Minibinder edits against a Streptomyces GNAT family N-acetyltransferase

The binder covers a patch of this GNAT family N-acetyltransferase made of glutamate-rich strands, a loop bearing histidines and aromatic residues, and part of a helix. All structures and binding outcomes here are computed predictions, not assay measurements.

Target sequence: MPSVVRRRVDADLGACAAVLAEVHAHSGYPHHWPEEPVRWLTPDGLTAAWVAEAGGVVLGHAALCGREVSRLYVSPGARGLGLGARLLAAVEAEAAARGVRLVLEVKTSDVSAVALYERRGWARRGTERQEWGVSGATEEVMVHRYEAPVGGREAGA

Starting binder, 66 residues: QSYRFRFDDGRTIVVANDAELRAFLAEHFGIEADSDLADAAVADRKLLREIAAENGARVDFNPNLQ

The predicted pose of the binder on its target:
Amino acid sequence: MPSVVRRRVDADLGACAAVLAEVHAHSGYPHHWPEEPVRWLTPDGLTAAWVAEAGGVVLGHAALCGREVSRLYVSPGARGLGLGARLLAAVEAEAAARGVRLVLEVKTSDVSAVALYERRGWARRGTERQEWGVSGATEEVMVHRYEAPVGGREAGA
Amino acid sequence: QSYRFRFDDGRTIVVANDAELRAFLAEHFGIEADSDLADAAVADRKLLREIAAENGARVDFNPNLQ
């Protein structure tokens, strides 16, 4: 099944939200389900967003907010096809074009995402404890911070 | 909208929505959740940043939570 990674358009937002709901039901991302998913997908500070699709069906999403990779997710039924890596590559290409060095945060328990970033040469810059929620409903979450590799591509040298 | 507070002492606290923000303001900044000041802080990002700074914290809006 041929797939395409392309810039997101507003008409994609419904499908992006539907895939997000699948991801949330399957693995709990995002940690808190947003009351208005389309607004969550269009935050202040959004620079650009992409979808992965096949035959007009959205299967994955990624966003760039300033220098942060965000909202990177792939339909559970489409995992194992390299779509996460292809989405991340699109964000990396945009950041390179803008002269911006990418960062991201990821839960340490998201082992597949951690493996993806490390395979692509992202450097772990720290690990921190975060408290998510408020009194009576708080959760301690361990988060890795990553920074994208600086230039010096093997082929470009 | 979600909020990430990074404290000068190294703590990071994430709240998911405005209702949690009001509870956070009461618990961590001593601002009653139903007060005029809480109302203003929820409505005005610049004011919320100033309040956070007075309490040893920085706030990010709609943080990237992978």

At the start, the binder's second strand pairs with target Glu131 and Gly133, its first strand offers arginines to target glutamates, and its first helix lies against target Val134. Each mutant is compared with the baseline, the best design up to that point. Edited residues belong to the binder, and the residues they touch to the target.

1. The edits are threonine 12 to valine, valine 14 to methionine and alanine 23 to leucine. The original side chains rest on target Gln130, Trp132 and Val134, respectively. Incorporating all three is predicted to boost affinity greatly, and they become the baseline. Strand pairing persists, Met14 spans Gln130 and Trp132, and binder Asn64 gains hydrogen bonds to target Glu68 and Arg71. Fuller nonpolar packing may help, though no single edit can be credited.

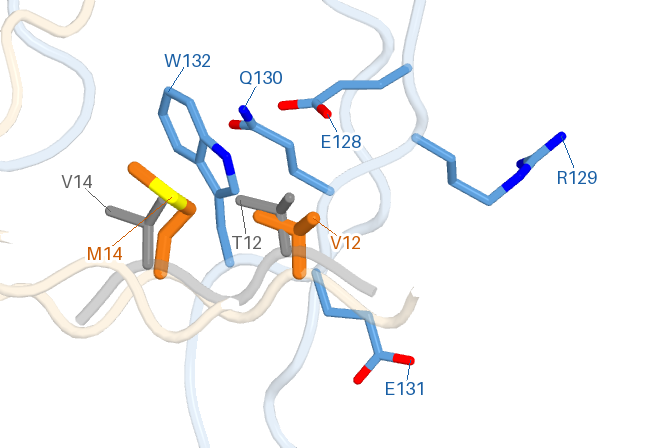
Valine 14 to methionine and threonine 12 to valine by target Gln130, Glu131 and Trp132, with old side chains gray, new ones orange and target residues blue. Only one of the repeated predictions is pictured each time, with dashes for its possible hydrogen bonds; only those that persist from model to model count as bonds in the text.

2. The edit is arginine 4 to tyrosine, where the arginine forms a salt bridge with target Glu105. For this mutant, predicted association is strongly disfavored relative to the baseline. Tyr4 hydrogen-bonds to Glu105 and Gln130, but these neutral contacts seem a poor substitute for a positive charge.

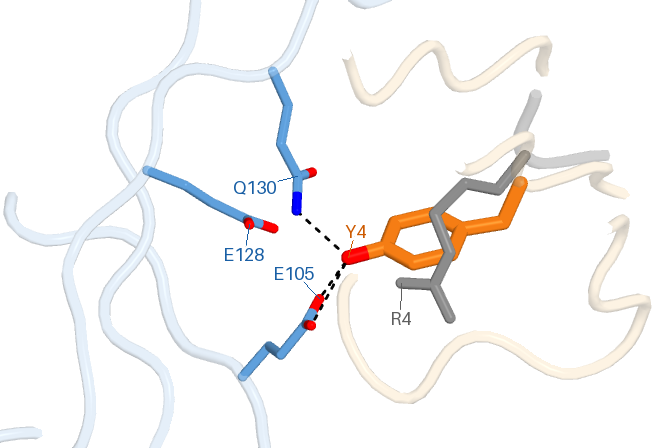
Arginine 4 to tyrosine by target Glu105, Glu128 and Gln130.

3. The edits are glutamate 20 to aspartate, leucine 23 to arginine and asparagine 64 to leucine. Glu20 and Leu23 lie against target Val134, while Asn64 hydrogen-bonds to Glu68 and Arg71. Against the baseline, predicted binding is far worse. The mutant has no reliable placement on the target, so its contacts cannot be read. A charge beside Val134 and a hydrocarbon in a polar site are both plausible causes.

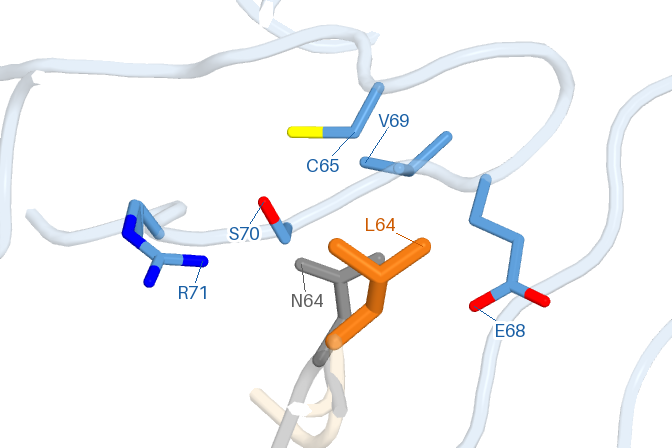
Asparagine 64 to leucine by target Glu68, Ser70 and Arg71.

4. The edit is leucine 23 to valine, at a first-helix position touching target Val134. When it is applied, the model expects binding to strengthen, and Val23 is carried forward. It touches the same partner, so the contacts do not explain the gain, though a compact side chain may fit more comfortably.

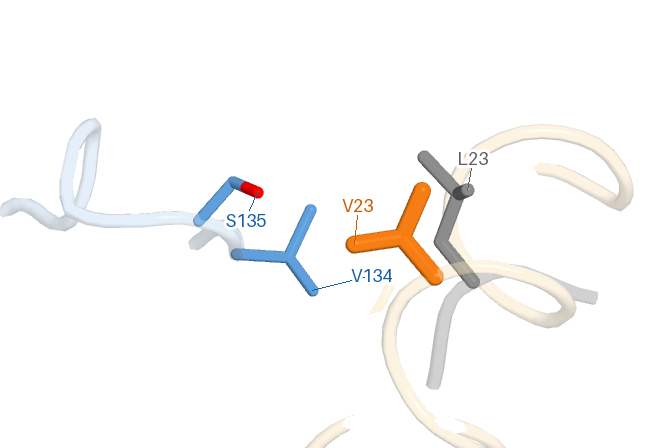
Leucine 23 to valine by target Val134 and Ser135.

5. Arginine 4 to tyrosine is tried on the updated baseline, where Arg4 still pairs with target Glu105. Modeling suggests that the binder loses much of its affinity. Tyr4 now only leans on Gln130. Binder Arg6 picks up a salt bridge to Glu105, but position 4 apparently needs its own charge.

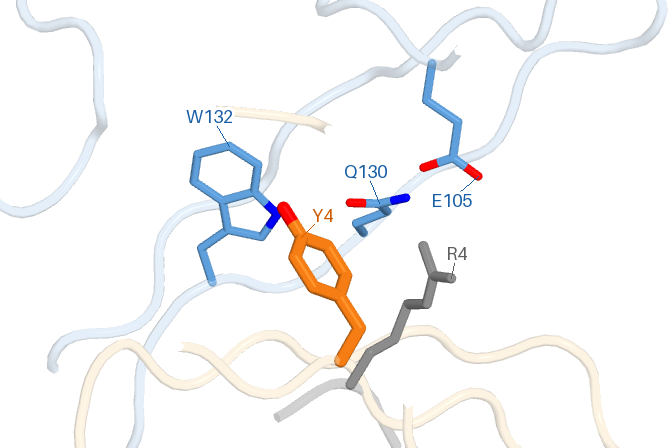
Arginine 4 to tyrosine by target Glu105, Gln130 and Trp132.

6. The edit is glutamine 66 to aspartate, at the final residue, whose backbone hydrogen-bonds to that of target His31. Incorporating it is predicted to reduce affinity sharply. Asp66 sits against Tyr29 instead. Another negative charge near an acidic surface may dislodge the end of the tail.

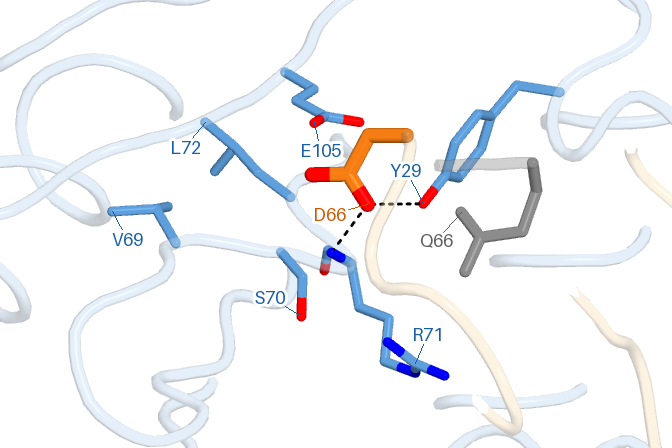
Glutamine 66 to aspartate by target Tyr29, Arg71 and Glu105, with the old binder overlaid on the new pose.

7. The edits are alanine 16 to valine, phenylalanine 24 to tyrosine and leucine 65 to alanine. Ala16 touches target His32, Phe24 grazes Val134, and Leu65 nestles among Glu105, Val106, Trp132 and Val143. Computed association is heavily disfavored relative to the baseline. Val16 keeps His32, Tyr24 makes no lasting contact, and Ala65 retains only Trp132. Emptying the leucine's pocket is a likely cost, but binder Val23 and Glu27 also lose contacts.

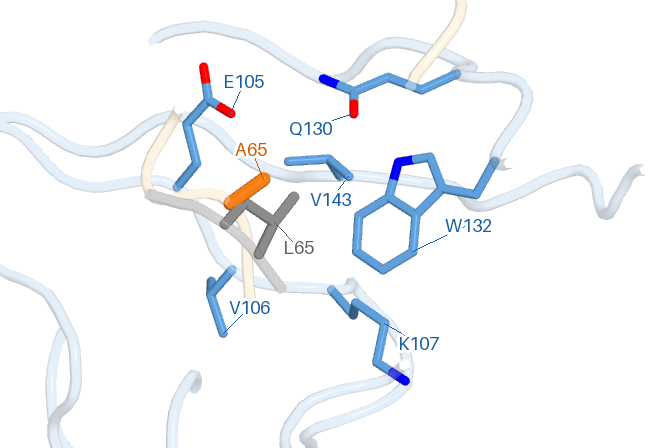
Leucine 65 to alanine by target Glu105, Val106, Trp132 and Val143.

8. The edits are arginine 4 to lysine and asparagine 64 to aspartate. Arg4 pairs with target Glu105, and Asn64 hydrogen-bonds to Glu68 and Arg71. The prediction comes out better than the baseline, and both edits are kept. Lys4 preserves the salt bridge and adds a hydrogen bond to Gln130, while Asp64 hydrogen-bonds to Tyr29 and the Arg71 backbone. Either set of polar contacts could account for the gain.

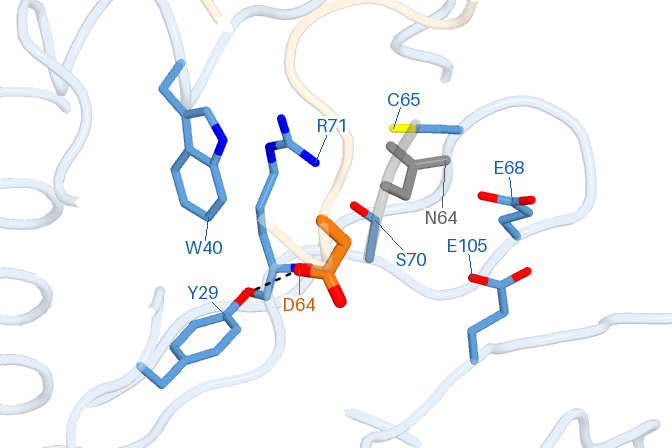
Asparagine 64 to aspartate by target Tyr29, Glu68, Ser70 and Arg71.

9. The edits are valine 15 to alanine, glutamate 20 to arginine and phenylalanine 24 to tyrosine. Glu20 rests on target Val134, which the other two only brush. With these applied, predicted binding weakens greatly. The binder shifts, bringing Arg20 against Gly133 and letting Tyr24 hydrogen-bond to Glu131. Binder Val23 and Glu27 lose target Val134 and Ser135, suggesting that the new contacts cost the helix its seat.

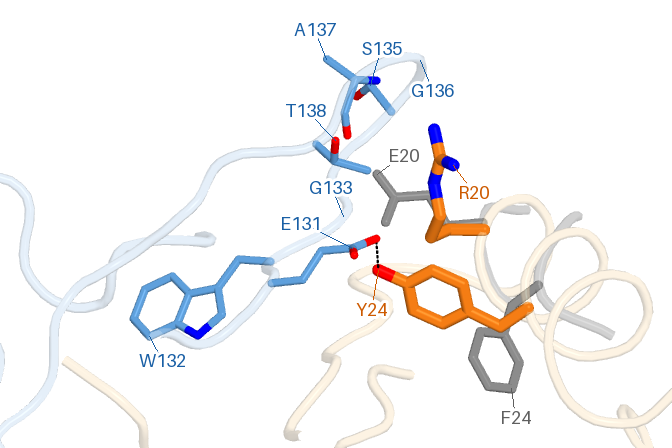
Glutamate 20 to arginine and phenylalanine 24 to tyrosine by target Glu131, Gly133 and Ser135.

10. The edit is aspartate 64 to isoleucine, replacing a residue that hydrogen-bonds to target Tyr29 and Arg71. Modeling suggests a large loss of affinity. Ile64 merely skims Glu68, and binder Asn62 and Gln66 lose backbone hydrogen bonds. A polar side chain here probably positions the whole tail, consistent with the leucine in mutant 3.

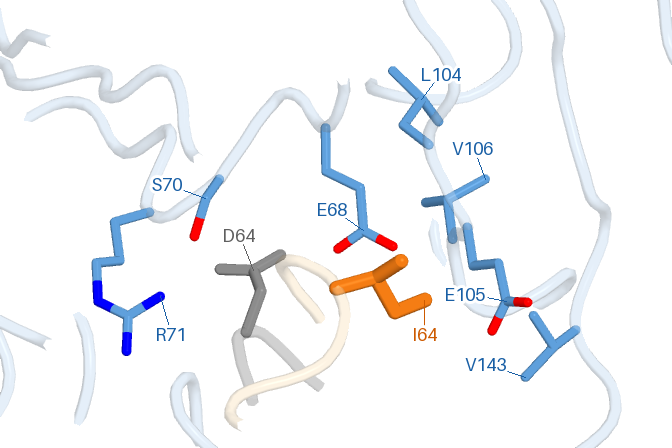
Aspartate 64 to isoleucine by target Glu68, Ser70 and Arg71.

11. The edit is arginine 45 to alanine, in the third helix. Arg45 forms a salt bridge with target Asp44 but also lies near Arg39. Incorporating alanine is predicted to leave affinity about the same, and the baseline stays. Ala45 makes no persistent contact, so the lost attraction and repulsion may roughly cancel.

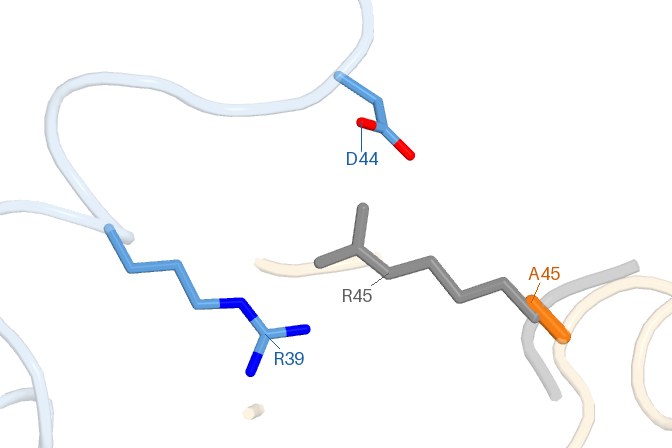
Arginine 45 to alanine by target Arg39 and Asp44.

12. The edit is leucine 65 to tyrosine, in the pocket formed by target Glu105, Val106, Trp132 and Val143. For this mutant, predicted association falls far below the baseline. Tyr65 keeps Trp132 but turns toward His31 and His32, and binder Gln66 loses its backbone bond to His31. The ring may be too bulky or polar for the pocket.

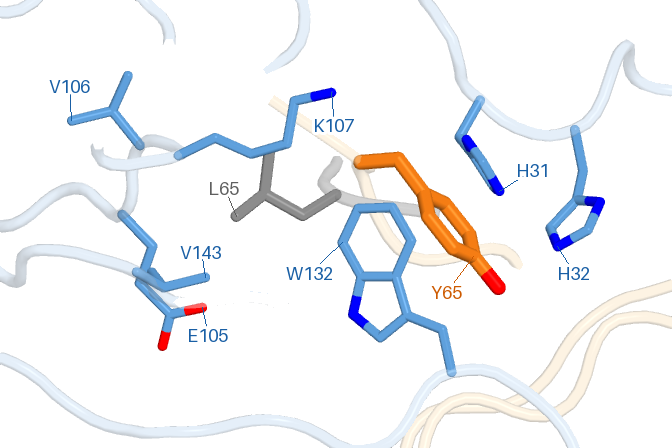
Leucine 65 to tyrosine by target His31, His32, Val106 and Trp132.

13. The edit is aspartate 9 to serine, at a loop position with no stable target contact. Predicted binding is better than the baseline, and Ser9 is carried forward. It also stays clear of the target, but binder Arg11 gains a salt bridge with target Glu131, which binder Ile13 now touches too. Removing the negative charge may free Arg11 or ease repulsion from the acidic surface.

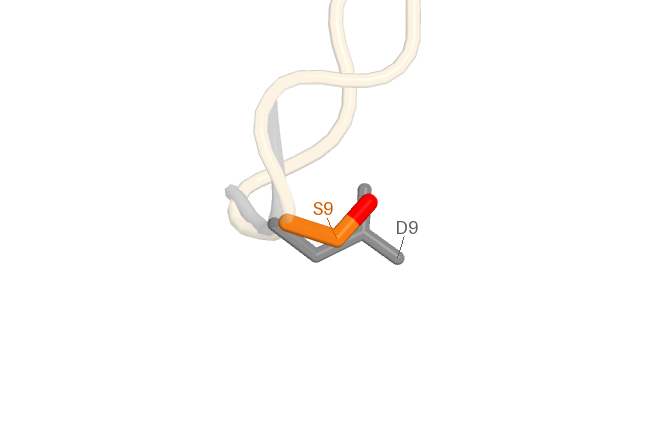
Aspartate 9 to serine, with no target residue near enough to draw.

14. The edit is proline 63 to phenylalanine, where the proline's backbone hydrogen-bonds to target Trp40. When it is applied, binding is expected to weaken. Phe63 lies against Glu68 instead, and binder Asn62 also leaves Trp40. Proline's rigidity probably helps shape the tail.

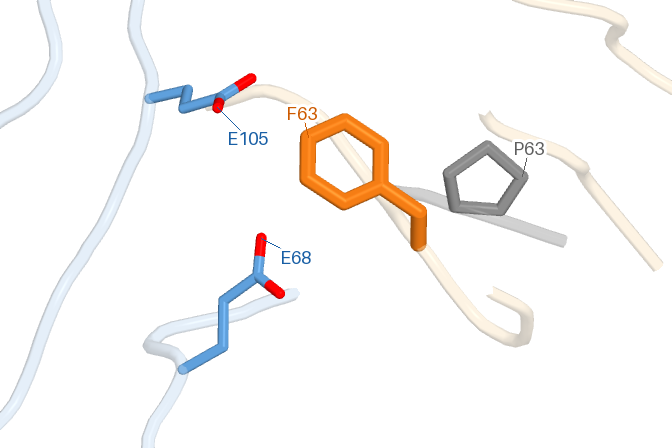
Proline 63 to phenylalanine by target Glu68 and Glu105.

15. The edit is leucine 65 to alanine, this time alone, in the pocket around target Val106, Trp132 and Val143. Modeling suggests a steep drop in affinity. Ala65 only grazes Tyr29 and Trp132, and binder Asn62 and Gln66 lose contacts. Together with the tyrosine result, this points to a medium-sized hydrophobic anchor.

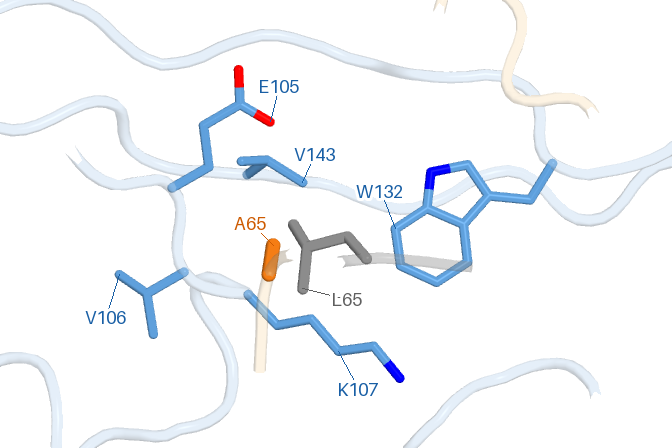
Leucine 65 to alanine by target Val106, Trp132 and Val143.

16. The edits are alanine 16 to arginine and glutamine 66 to arginine. Ala16 touches target His32, and Gln66 hydrogen-bonds to His31, His32 and Trp40. Incorporating both is predicted to reduce affinity. Arg16 adds contact with Trp132, while Arg66 relocates to Leu72, Val106 and a salt bridge with Asp110. These gains may not repay the loss of glutamine's hydrogen bonds, though either edit could be responsible.

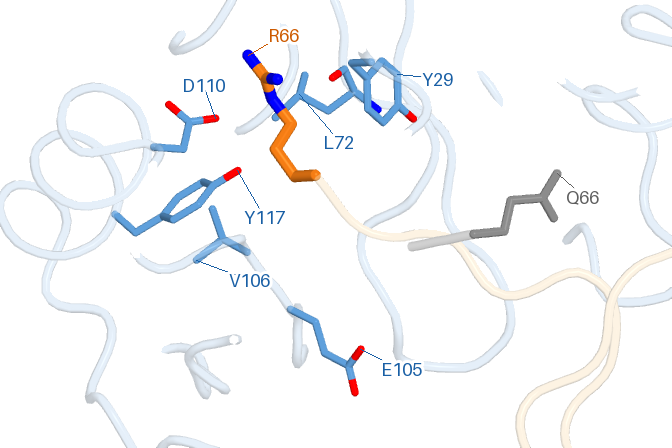
Glutamine 66 to arginine by target Leu72, Val106 and Asp110, with the old binder overlaid on the new pose.

17. The edits are alanine 16 to asparagine, valine 23 to leucine and glutamine 66 to methionine. The old residues meet target His32, Val134 and the His31/His32/Trp40 site, respectively. Computed association is disfavored relative to the baseline. Asn16 hydrogen-bonds to His31, and Leu23 keeps Val134. Met66 enters the pocket used by binder Leu65, which moves toward target Pro30 and His31. This rearrangement may be costly, but the edits also undo mutant 4's gain at position 23.

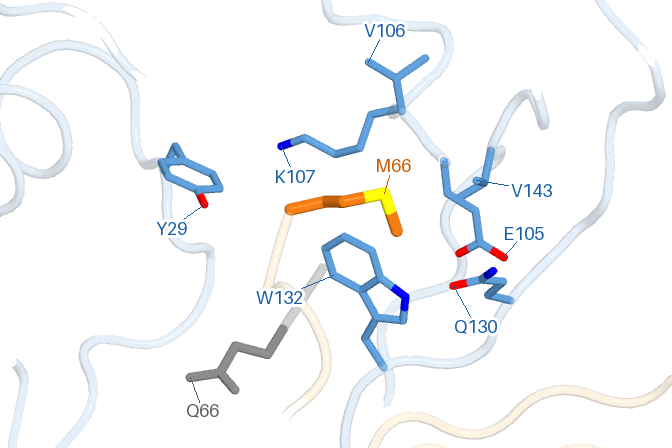
Glutamine 66 to methionine by target Val106, Trp132 and Val143, with the old binder overlaid on the new pose.

18. The edits are isoleucine 13 to valine and methionine 14 to isoleucine. Ile13 touches target Glu131, while Met14 lies on Trp132 and pairs through its backbone with Glu131 and Gly133. Predicted binding is worse than the baseline. Both positions keep their partners, but binder Lys4 loses target Gln130 and binder Leu65 loses Glu105 and Val106. The contacts leave unclear how the edits cause this.

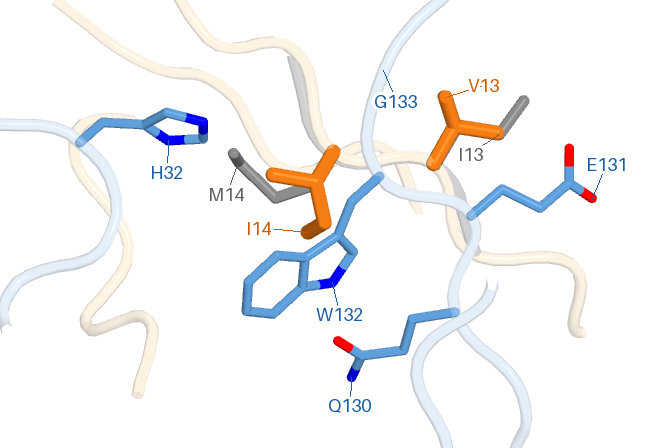
Methionine 14 to isoleucine and isoleucine 13 to valine by target Glu131, Trp132 and Gly133.

The best design overall is mutant 13, which carries Lys4, Ser9, Val12, Met14, Val23 and Asp64. Its interface is modeled confidently, and its predicted binding is far better than the starting binder's.

Final sequence: QSYKFRFDSGRVIMVANDAELRVFLAEHFGIEADSDLADAAVADRKLLREIAAENGARVDFNPDLQ

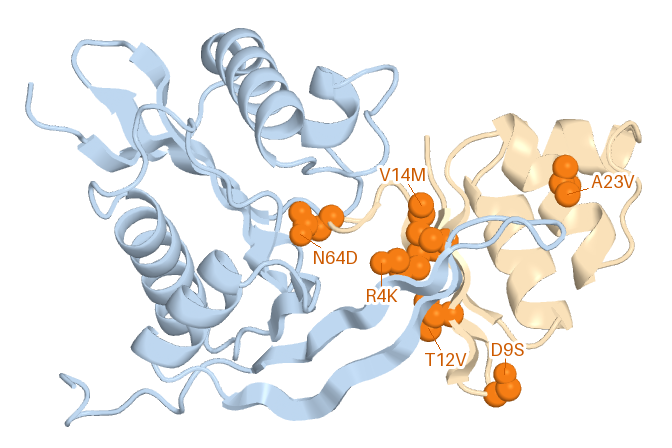
The final complex, with the target pale blue, the binder pale orange and side chains that differ from the start as orange spheres.

The predictions favor a binder whose strand pairs with target Glu131 and Gly133, with nonpolar side chains at binder positions 12 to 14 and methionine over target Trp132. They favor positive charge at position 4 facing target Glu105, supported by binder Arg6 and Arg11 against the target's glutamates. Neutral serine is preferred to aspartate at position 9, and valine to leucine at 23, beside target Val134. Binder Arg45 appears dispensable.

In the binder's tail, the predictions favor proline at 63, a small hydrogen-bonding residue at 64, leucine at 65 among target Val106, Trp132 and Val143, and glutamine at 66 against target His31, His32 and Trp40. They argue against tyrosine at 4, a hydrophobic residue at 64, shrinking or enlarging the anchor at 65, and an acidic side chain at 66.